The target is a protein from the limpet Patella caerulea that contains a farnesoic acid O-methyl transferase domain. The site combines a patch of strands with the loops around it, and the binder is a 115-residue nanobody. Every structure and binding outcome here is a computational prediction, and none comes from an assay.

Target sequence: MVSMYNSWITFTVCCMVLTKCEIIYLGASSPYMEFRNIEQQESKLVWIKGCKDGVVGLFESVNISSLVFELVIGGWGNTITAIRIHSPINSQVYARDKMLMLIPNEYTPFWIKWTRTTVYIRPGTIDNNGPVIQWTRNDTISIRYMAFRTGTQCPLKYALDLSCSRVDVTRHA

Starting nanobody: QVQLQESGGGLVQAGGSLRLSCAASGSTLSTGMMTWYRQAPGKQREWVATMYGSGYTYYASSVEGRFTLSRDNAKNTVYLQMNSLKPEDTAVYYCNLAKDFREYWGQGTQVTVSS

Predicted starting complex, target first:
Amino acid sequence: MVSMYNSWITFTVCCMVLTKCEIIYLGASSPYMEFRNIEQQESKLVWIKGCKDGVVGLFESVNISSLVFELVIGGWGNTITAIRIHSPINSQVYARDKMLMLIPNEYTPFWIKWTRTTVYIRPGTIDNNGPVIQWTRNDTISIRYMAFRTGTQCPLKYALDLSCSRVDVTRHA
Amino acid sequence: QVQLQESGGGLVQAGGSLRLSCAASGSTLSTGMMTWYRQAPGKQREWVATMYGSGYTYYASSVEGRFTLSRDNAKNTVYLQMNSLKPEDTAVYYCNLAKDFREYWGQGTQVTVSS
């Protein structure tokens, strides 16, 4: 009786170890989709796999017109990472860096941090004193959602959790 | 299993040089993002320099022009050449590999720069 109870307790504790993996797959020419509520956060680690144009949008609502920062990671043929505002007619680039890029066939980590005025993009998994790209707006904003899109040529995969390596094999296109 | 081993730390006078090495086993460095961090006692860990899988390098402003990253793919090793060392460069230096949704750390190597 006691051994059965001890086995159940041990088995229950083992089974409560949960891994969460979320991989977002977007084909080429995908519009903004896969909105994630980030209201309770001030940073996000995003792993990106693809050949270029890993685009992350920060929004005040799920309405695509509420875009406040557009982060183009590995833009211009995977040669430039930039912060811009995108519109159907014109794009205004506010900050860029020619040394941040995607690694072909690998997930590359980017630490994205924001305030009510500023966004930061840092390579890697740690929010340290290693700034790379930032841009500050003249107004205050309320970032509540993160969403993803692609450019015209490359499908992309976005991963939002560090545990994705354990469950990646079950992903479908 | 992926393991990282730092070496090359030690005691050096200000103005001197050291070359740190980070050797990897169980994973290929050229397909990951390699970063050197440093941490002085009582301080937060500080980013120093990063090499992307492509070979591009990026440096903290406090070390740019003095520190240089390089990689030997045959030895699966990244090097940090540290020149014109200052007492404020004194820290434990850690290498980090970010690859396949995982992060790997070495145990660190002590660098002490005396005046």

Residues are numbered sequentially along each chain, without an antibody numbering scheme. All changes are in the nanobody, and each mutant is built on and compared with the best design so far, called the working design.

## Mutant 1: K99Y/R102Y

Problem: Is the K99Y/R102Y mutant predicted to bind the target more strongly?

Solution: No, it is predicted to bind more weakly. In CDR3, K99 grazes the target's W47 and E106, while R102 lies near another positive charge, the target's R166. Tyrosines remove that pairing of like charges but add rings to the loop, and the mutant has no reliable pose.

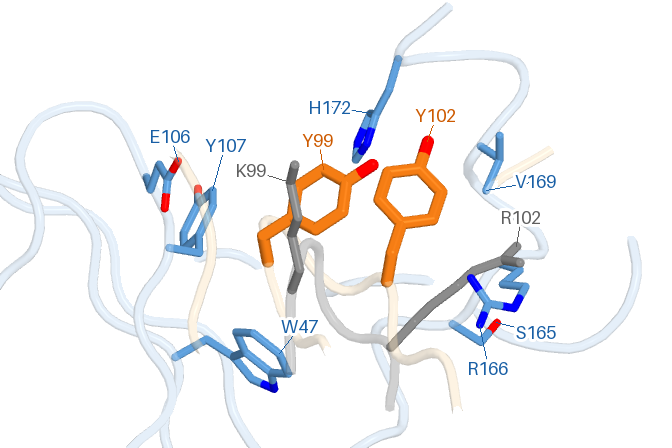
K99Y/R102Y near the target's W47, E106 and R166, with old side chains gray, new ones orange and target residues blue. Each close-up shows one of several predicted models, with close polar atoms joined by dashes; only those that persist from model to model count as bonds in the text.

## Mutant 2: G53I

Problem: How does G53I affect predicted binding?

Solution: Predicted binding is impaired. G53, in CDR2, only brushes the target's I103. With isoleucine there, the nanobody cannot be placed with confidence. A branched side chain may crowd this spot or deny the loop a shape that glycine allows.

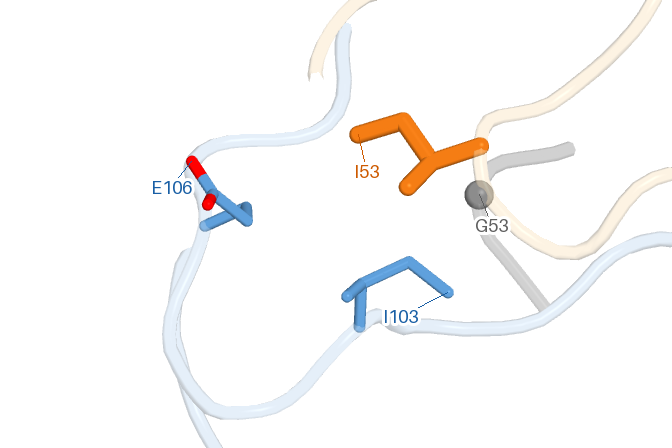
G53I with the target's I103 and E106.

## Mutant 3: G53D/Y58A/E103L

Problem: Does G53D/Y58A/E103L leave predicted binding unchanged?

Solution: No, predicted binding goes down. In CDR2, Y58 hydrogen bonds to the target's D97 and rests against M99 and V132. In CDR3, E103 hydrogen bonds to the target's T125. Alanine and leucine side chains can make neither bond, and G53 again loses its flexibility. The pose is uncertain, and any of these could be responsible.

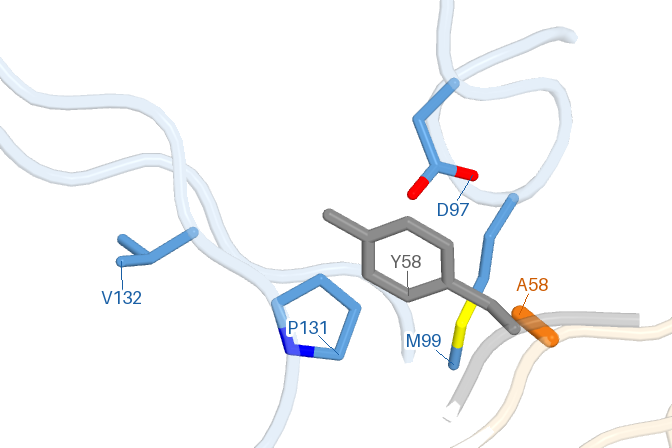
Y58A with the target's D97, M99, P131 and V132.

## Mutant 4: K99P/D100T/F101Y

Problem: Is K99P/D100T/F101Y expected to hurt or help binding?

Solution: It is expected to hurt. The nanobody's F101 nestles among the target's I23, W47, Y107, A159, C164 and S165. Tyrosine brings a hydroxyl to this largely nonpolar pocket, while proline constrains the CDR3 backbone. Either might outweigh removing D100's negative charge from beside the target's E106, though no dependable pose emerges to tell us.

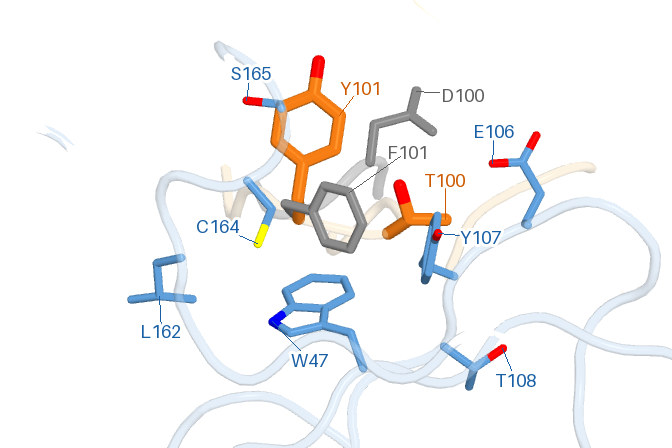
F101Y and D100T laid onto the working design's pose, near the target's W47, E106, Y107 and C164.

## Mutant 5: Y52R/A98G/F101W

Problem: Which way is Y52R/A98G/F101W predicted to shift affinity?

Solution: Downward; predicted affinity drops. In CDR2, Y52 leans on the target's M99, L100 and P123, and in CDR3, A98 touches the target's P109. The mutant swaps the tyrosine ring for a charged chain, deletes the alanine's methyl and enlarges the pocket residue. Its placement is unresolved, and the three effects cannot be separated.

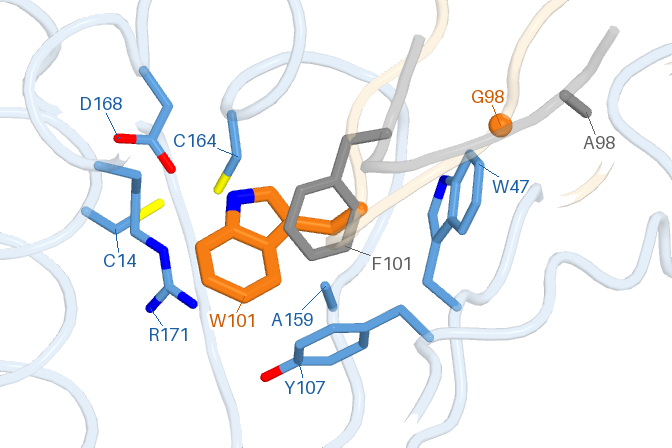
F101W and A98G near the target's W47, Y107, A159 and C164.

## Mutant 6: D100Q/R102L

Problem: Should we expect D100Q/R102L to bind more strongly?

Solution: No, weaker binding is predicted. The nanobody's D100 and R102 each sit near a like charge, the target's E106 and R166 respectively. Neutralizing both sounds attractive, yet the mutant finds no convincing pose. The old contacts do not explain the loss.

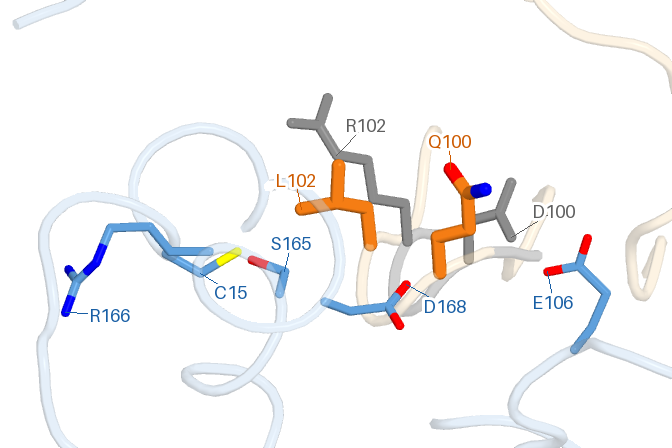
D100Q/R102L with the target's E106, S165 and R166.

## Mutant 7: F101N

Problem: What is the predicted binding outcome of F101N?

Solution: Binding is impaired in the prediction. This change isolates the CDR3 residue that sits among the target's I23, W47, Y107 and A159, and without its ring the pose becomes unreliable. A short, polar amide probably fills the pocket poorly and is costly to take out of water.

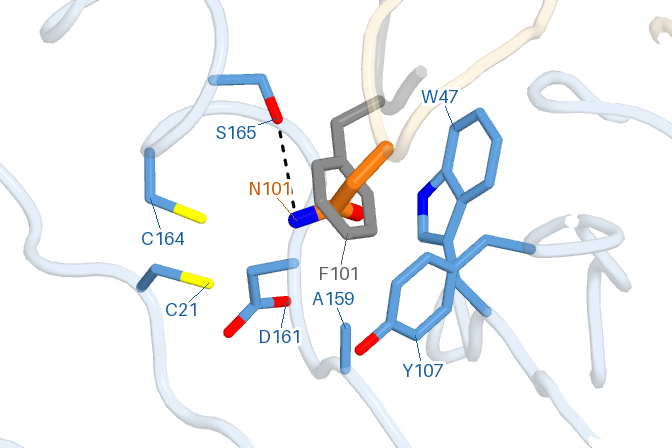
F101N with the target's W47, Y107, A159 and C164.

## Mutant 8: T31L/Y58F/F101M

Problem: Does predicted binding stay the same with T31L/Y58F/F101M?

Solution: No, predicted binding goes up, and this becomes the working design. The nanobody's M101 keeps the pocket contacts with the target's I23, W47, Y107 and A159, giving up C164 and S165. F58 loses the hydrogen bond to the target's D97 and lies against M99, P123 and P131. In CDR1, L31 touches the target's E106 as threonine did.

The pose also shifts. The nanobody's Y52 leaves the target's P123 and hydrogen bonds to the M99 backbone, its A98 reaches the target's W47, and its W105 leaves the target's I126. Flexible, nonpolar methionine may let the nanobody settle differently, but no single change can claim the gain.

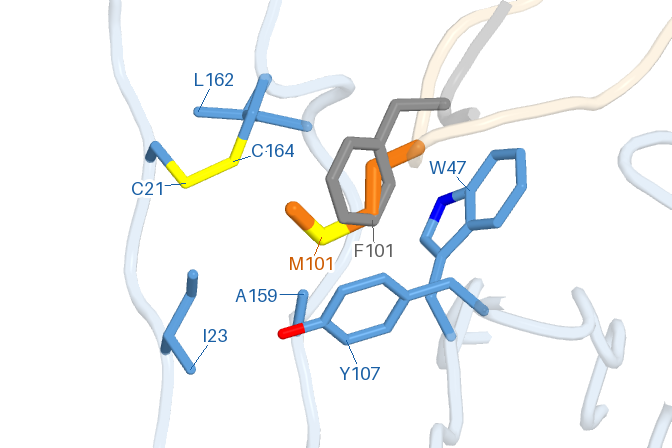
F101M with the target's I23, W47, Y107 and A159.

## Mutant 9: Y52F

Problem: Is Y52F predicted to help binding or hurt it?

Solution: Neither; predicted binding is about the same, and the working design stays. The nanobody's Y52 hydrogen bonds to the backbone of the target's M99 and contacts its M101 and I103. Phenylalanine cannot make that bond and, in a shifted pose, meets the target's L100 and P123 instead. The new packing seems to offset the loss.

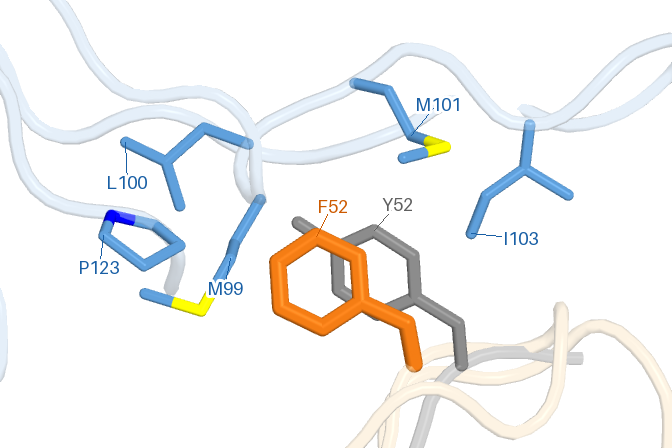
Y52F with the target's M99, L100, M101, I103 and P123.

## Mutant 10: M33W/M101R

Problem: In which direction does M33W/M101R move predicted affinity?

Solution: Sharply downward in the prediction. In CDR1, M33 lies against the target's P109 and P123, where tryptophan may be too large. Arginine at nanobody position 101 would carry a charge into the nonpolar pocket. Either could explain why no credible pose remains.

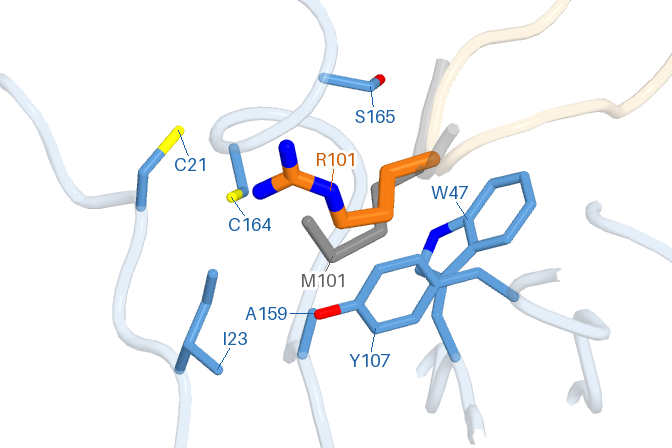
M101R with the target's I23, W47, Y107 and A159.

## Mutant 11: K99F

Problem: Is the K99F mutant predicted to bind more tightly?

Solution: No, it is predicted to bind far more weakly, with no trustworthy pose. The nanobody's K99 only skims the target's W47 and E106, so direct contacts say little about a drop this large. Its positive charge may complement E106, or a ring here may disturb CDR3.

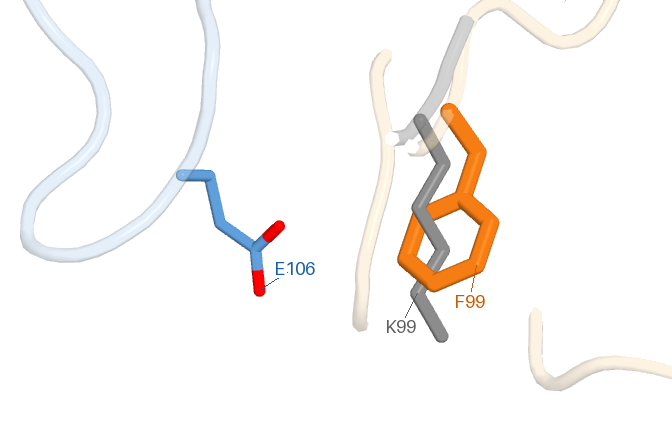
K99F with the target's E106.

## Mutant 12: T50N/Y56F/A98D

Problem: How does predicted binding fare with T50N/Y56F/A98D?

Solution: Predicted binding is severely impaired. In CDR2, T50 has no consistent target contact and Y56 just grazes the target's K98 and M101. The nanobody's A98, however, sits against the target's W47 and P109. Burying a carboxylate there is a plausible cause, though it is not tested alone and the pose is uncertain.

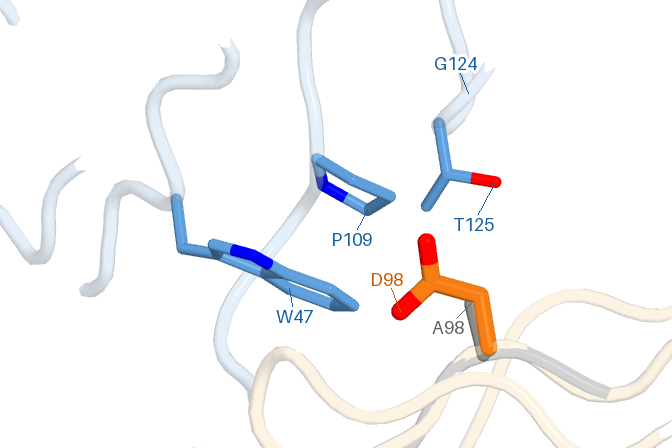
A98D laid onto the working design's pose, with the target's W47, P109, G124 and T125.

## Mutant 13: M33I/R102K

Problem: Is binding predicted to be unchanged by M33I/R102K?

Solution: No, it is predicted to go down. Both changes are conservative, yet the nanobody loses its well-defined placement. R102 by now only brushes the target's W47, C164 and S165, whereas M33 rests on the target's P109 and P123. Branched isoleucine may fit those prolines less well than methionine, but the lysine could also contribute.

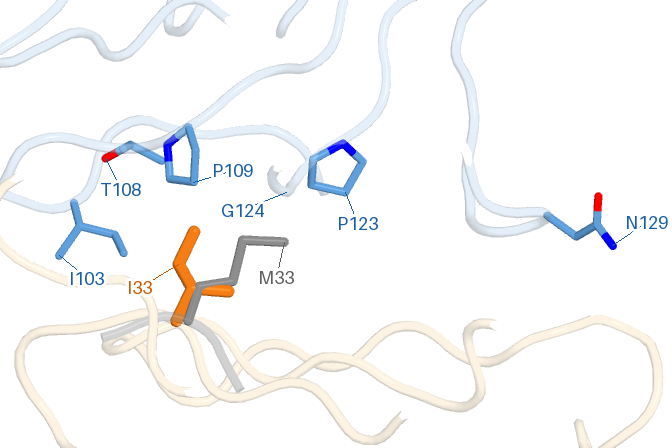
M33I with the target's P109, P123 and G124.

## Mutant 14: Y52R/D100A

Problem: Does Y52R/D100A hurt or help predicted binding?

Solution: It helps predicted binding, and both changes are carried forward. Where tyrosine hydrogen bonded to the backbone of the target's M99, R52 bonds to the backbone of the target's K98, M99 and M101 while still touching I103. Arginine's spread of donors suits a loop with exposed carbonyls. A100 makes no steady contact but removes the like charge beside the target's E106.

As the pose shifts, the framework joins in, with Y37 meeting the target's N128 and W105 regaining I126. The two changes share the credit. Y52R also appears in mutant 5, so its value may depend on the surrounding sequence.

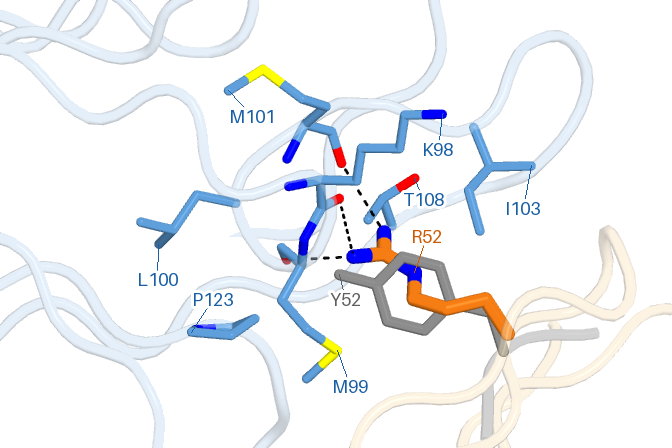
Y52R with the target's K98, M99, M101 and I103.

## Mutant 15: E103S

Problem: Which way is E103S expected to shift affinity?

Solution: Upward; predicted affinity rises a great deal, and S103 enters the working design. Glutamate and serine both hydrogen bond to the target's T125 and sit against it, so the contacts do not explain the gain. Perhaps serine makes the bond without the cost of restraining and partly burying a long, charged side chain.

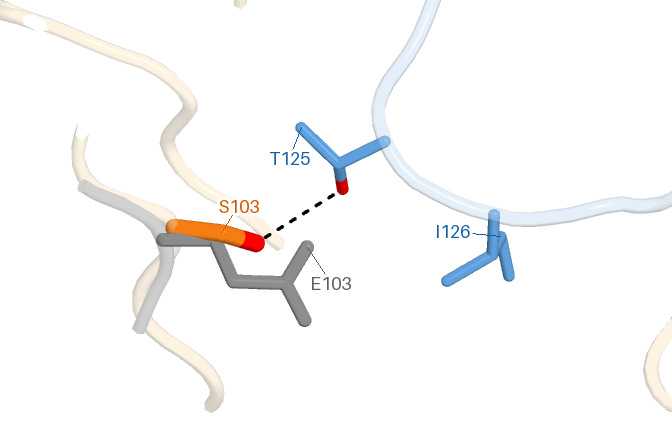
E103S with the target's T125 and I126.

## Mutant 16: F58D/K99N/M101F

Problem: Is stronger binding predicted for F58D/K99N/M101F?

Solution: No, much weaker binding is predicted, and the pose is unresolved. Aspartate removes the F58 ring from the target's K98 and M99, and asparagine removes the positive charge near the target's E106. Phenylalanine occupies the pocket in the starting design, so its return cannot simply be assumed to cause the drop.

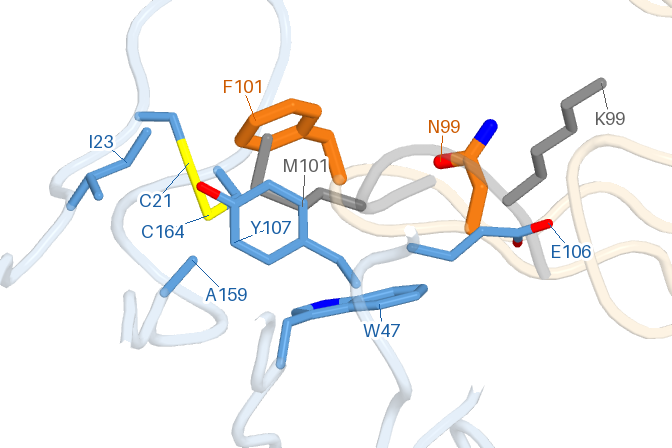
M101F and K99N laid onto the working design's pose, near the target's I23, W47, E106 and Y107.

## Mutant 17: S54G/A98N/K99R

Problem: What does S54G/A98N/K99R do to predicted binding?

Solution: Predicted binding improves, and all three changes are kept. A98 touches only the target's W47, while N98 also reaches P109 and T125, hydrogen bonding to the latter. R99 retains lysine's charge and light contacts, and CDR2 position 54 makes no steady contact before or after.

Elsewhere, the nanobody's M33 gains the target's G124, its L31 leaves E106, and its R52 loses the bond to the target's M99. The neutral amide at 98 is the most visible explanation, although it is not isolated.

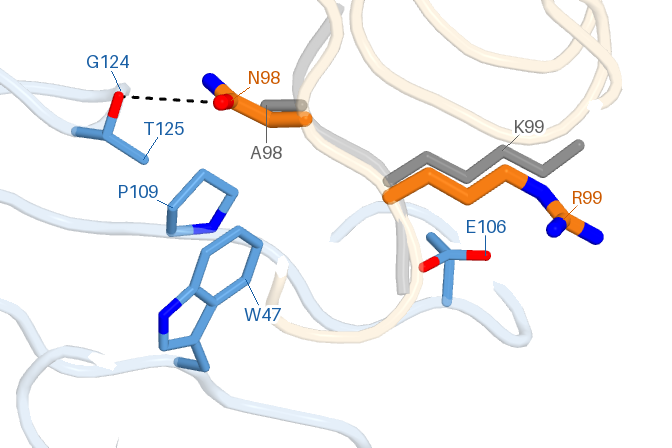
A98N and K99R with the target's W47, E106, P109 and T125.

## Mutant 18: M33R/F58W/A100I

Problem: Does M33R/F58W/A100I leave binding as it is in the prediction?

Solution: No, predicted binding falls steeply. Arginine brings a charge to where M33 meets the target's P109, P123 and G124. Tryptophan enlarges the ring against the target's K98 and M99, and isoleucine adds bulk where A100 grazes E106. With no reliable pose, the cause stays open.

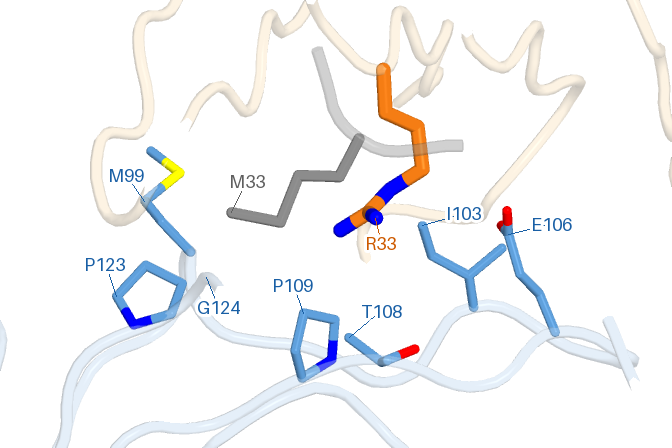
M33R with the target's P109, P123 and G124.

## What this target wants

The best design is mutant 17, which carries T31L/Y52R/S54G/Y58F/A98N/K99R/D100A/F101M/E103S. It has a confidently modelled interface and is predicted to bind far better than the start.

Final nanobody: QVQLQESGGGLVQAGGSLRLSCAASGSTLSLGMMTWYRQAPGKQREWVATMRGGGYTFYASSVEGRFTLSRDNAKNTVYLQMNSLKPEDTAVYYCNLNRAMRSYWGQGTQVTVSS

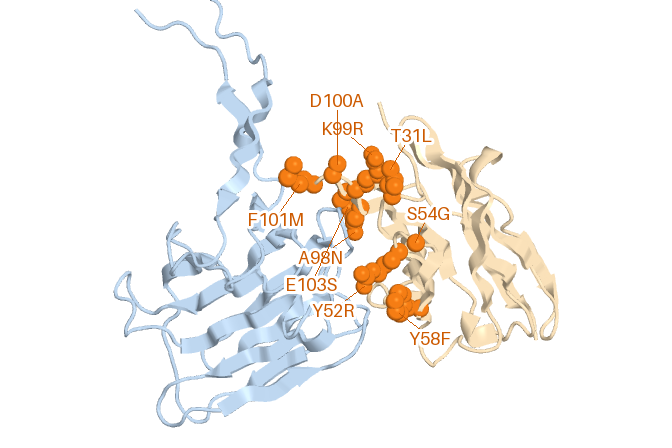
The final complex, with the target pale blue, the nanobody pale orange and side chains that differ from the start as orange spheres.

The predictions favor a nonpolar anchor at nanobody position 101, here methionine, in the pocket formed by the target's I23, W47, Y107 and A159. They also favor M33 against the target's P109 and P123, and F58 against its K98 and M99. The framework widens this surface, with the nanobody's Y37, E46, W47 and W105 lying along the target's loop from I126 to P131.

For polar contacts, they favor compact, neutral side chains facing the target's T125: N98 and especially S103, the clearest gain from a single change. The nanobody's R52 supplies donors to the target's backbone, at K98 and L102 in the final model. Near the target's E106, the favored combination is lysine or arginine at 99 and alanine at 100.

The predictions argue most directly against a small polar residue at nanobody position 101, an aromatic ring at 99 and a bulky replacement for G53. Charges at 33, 58, 98 or 101, and indeed every replacement of M33 or R102, also accompany losses, though always alongside other changes.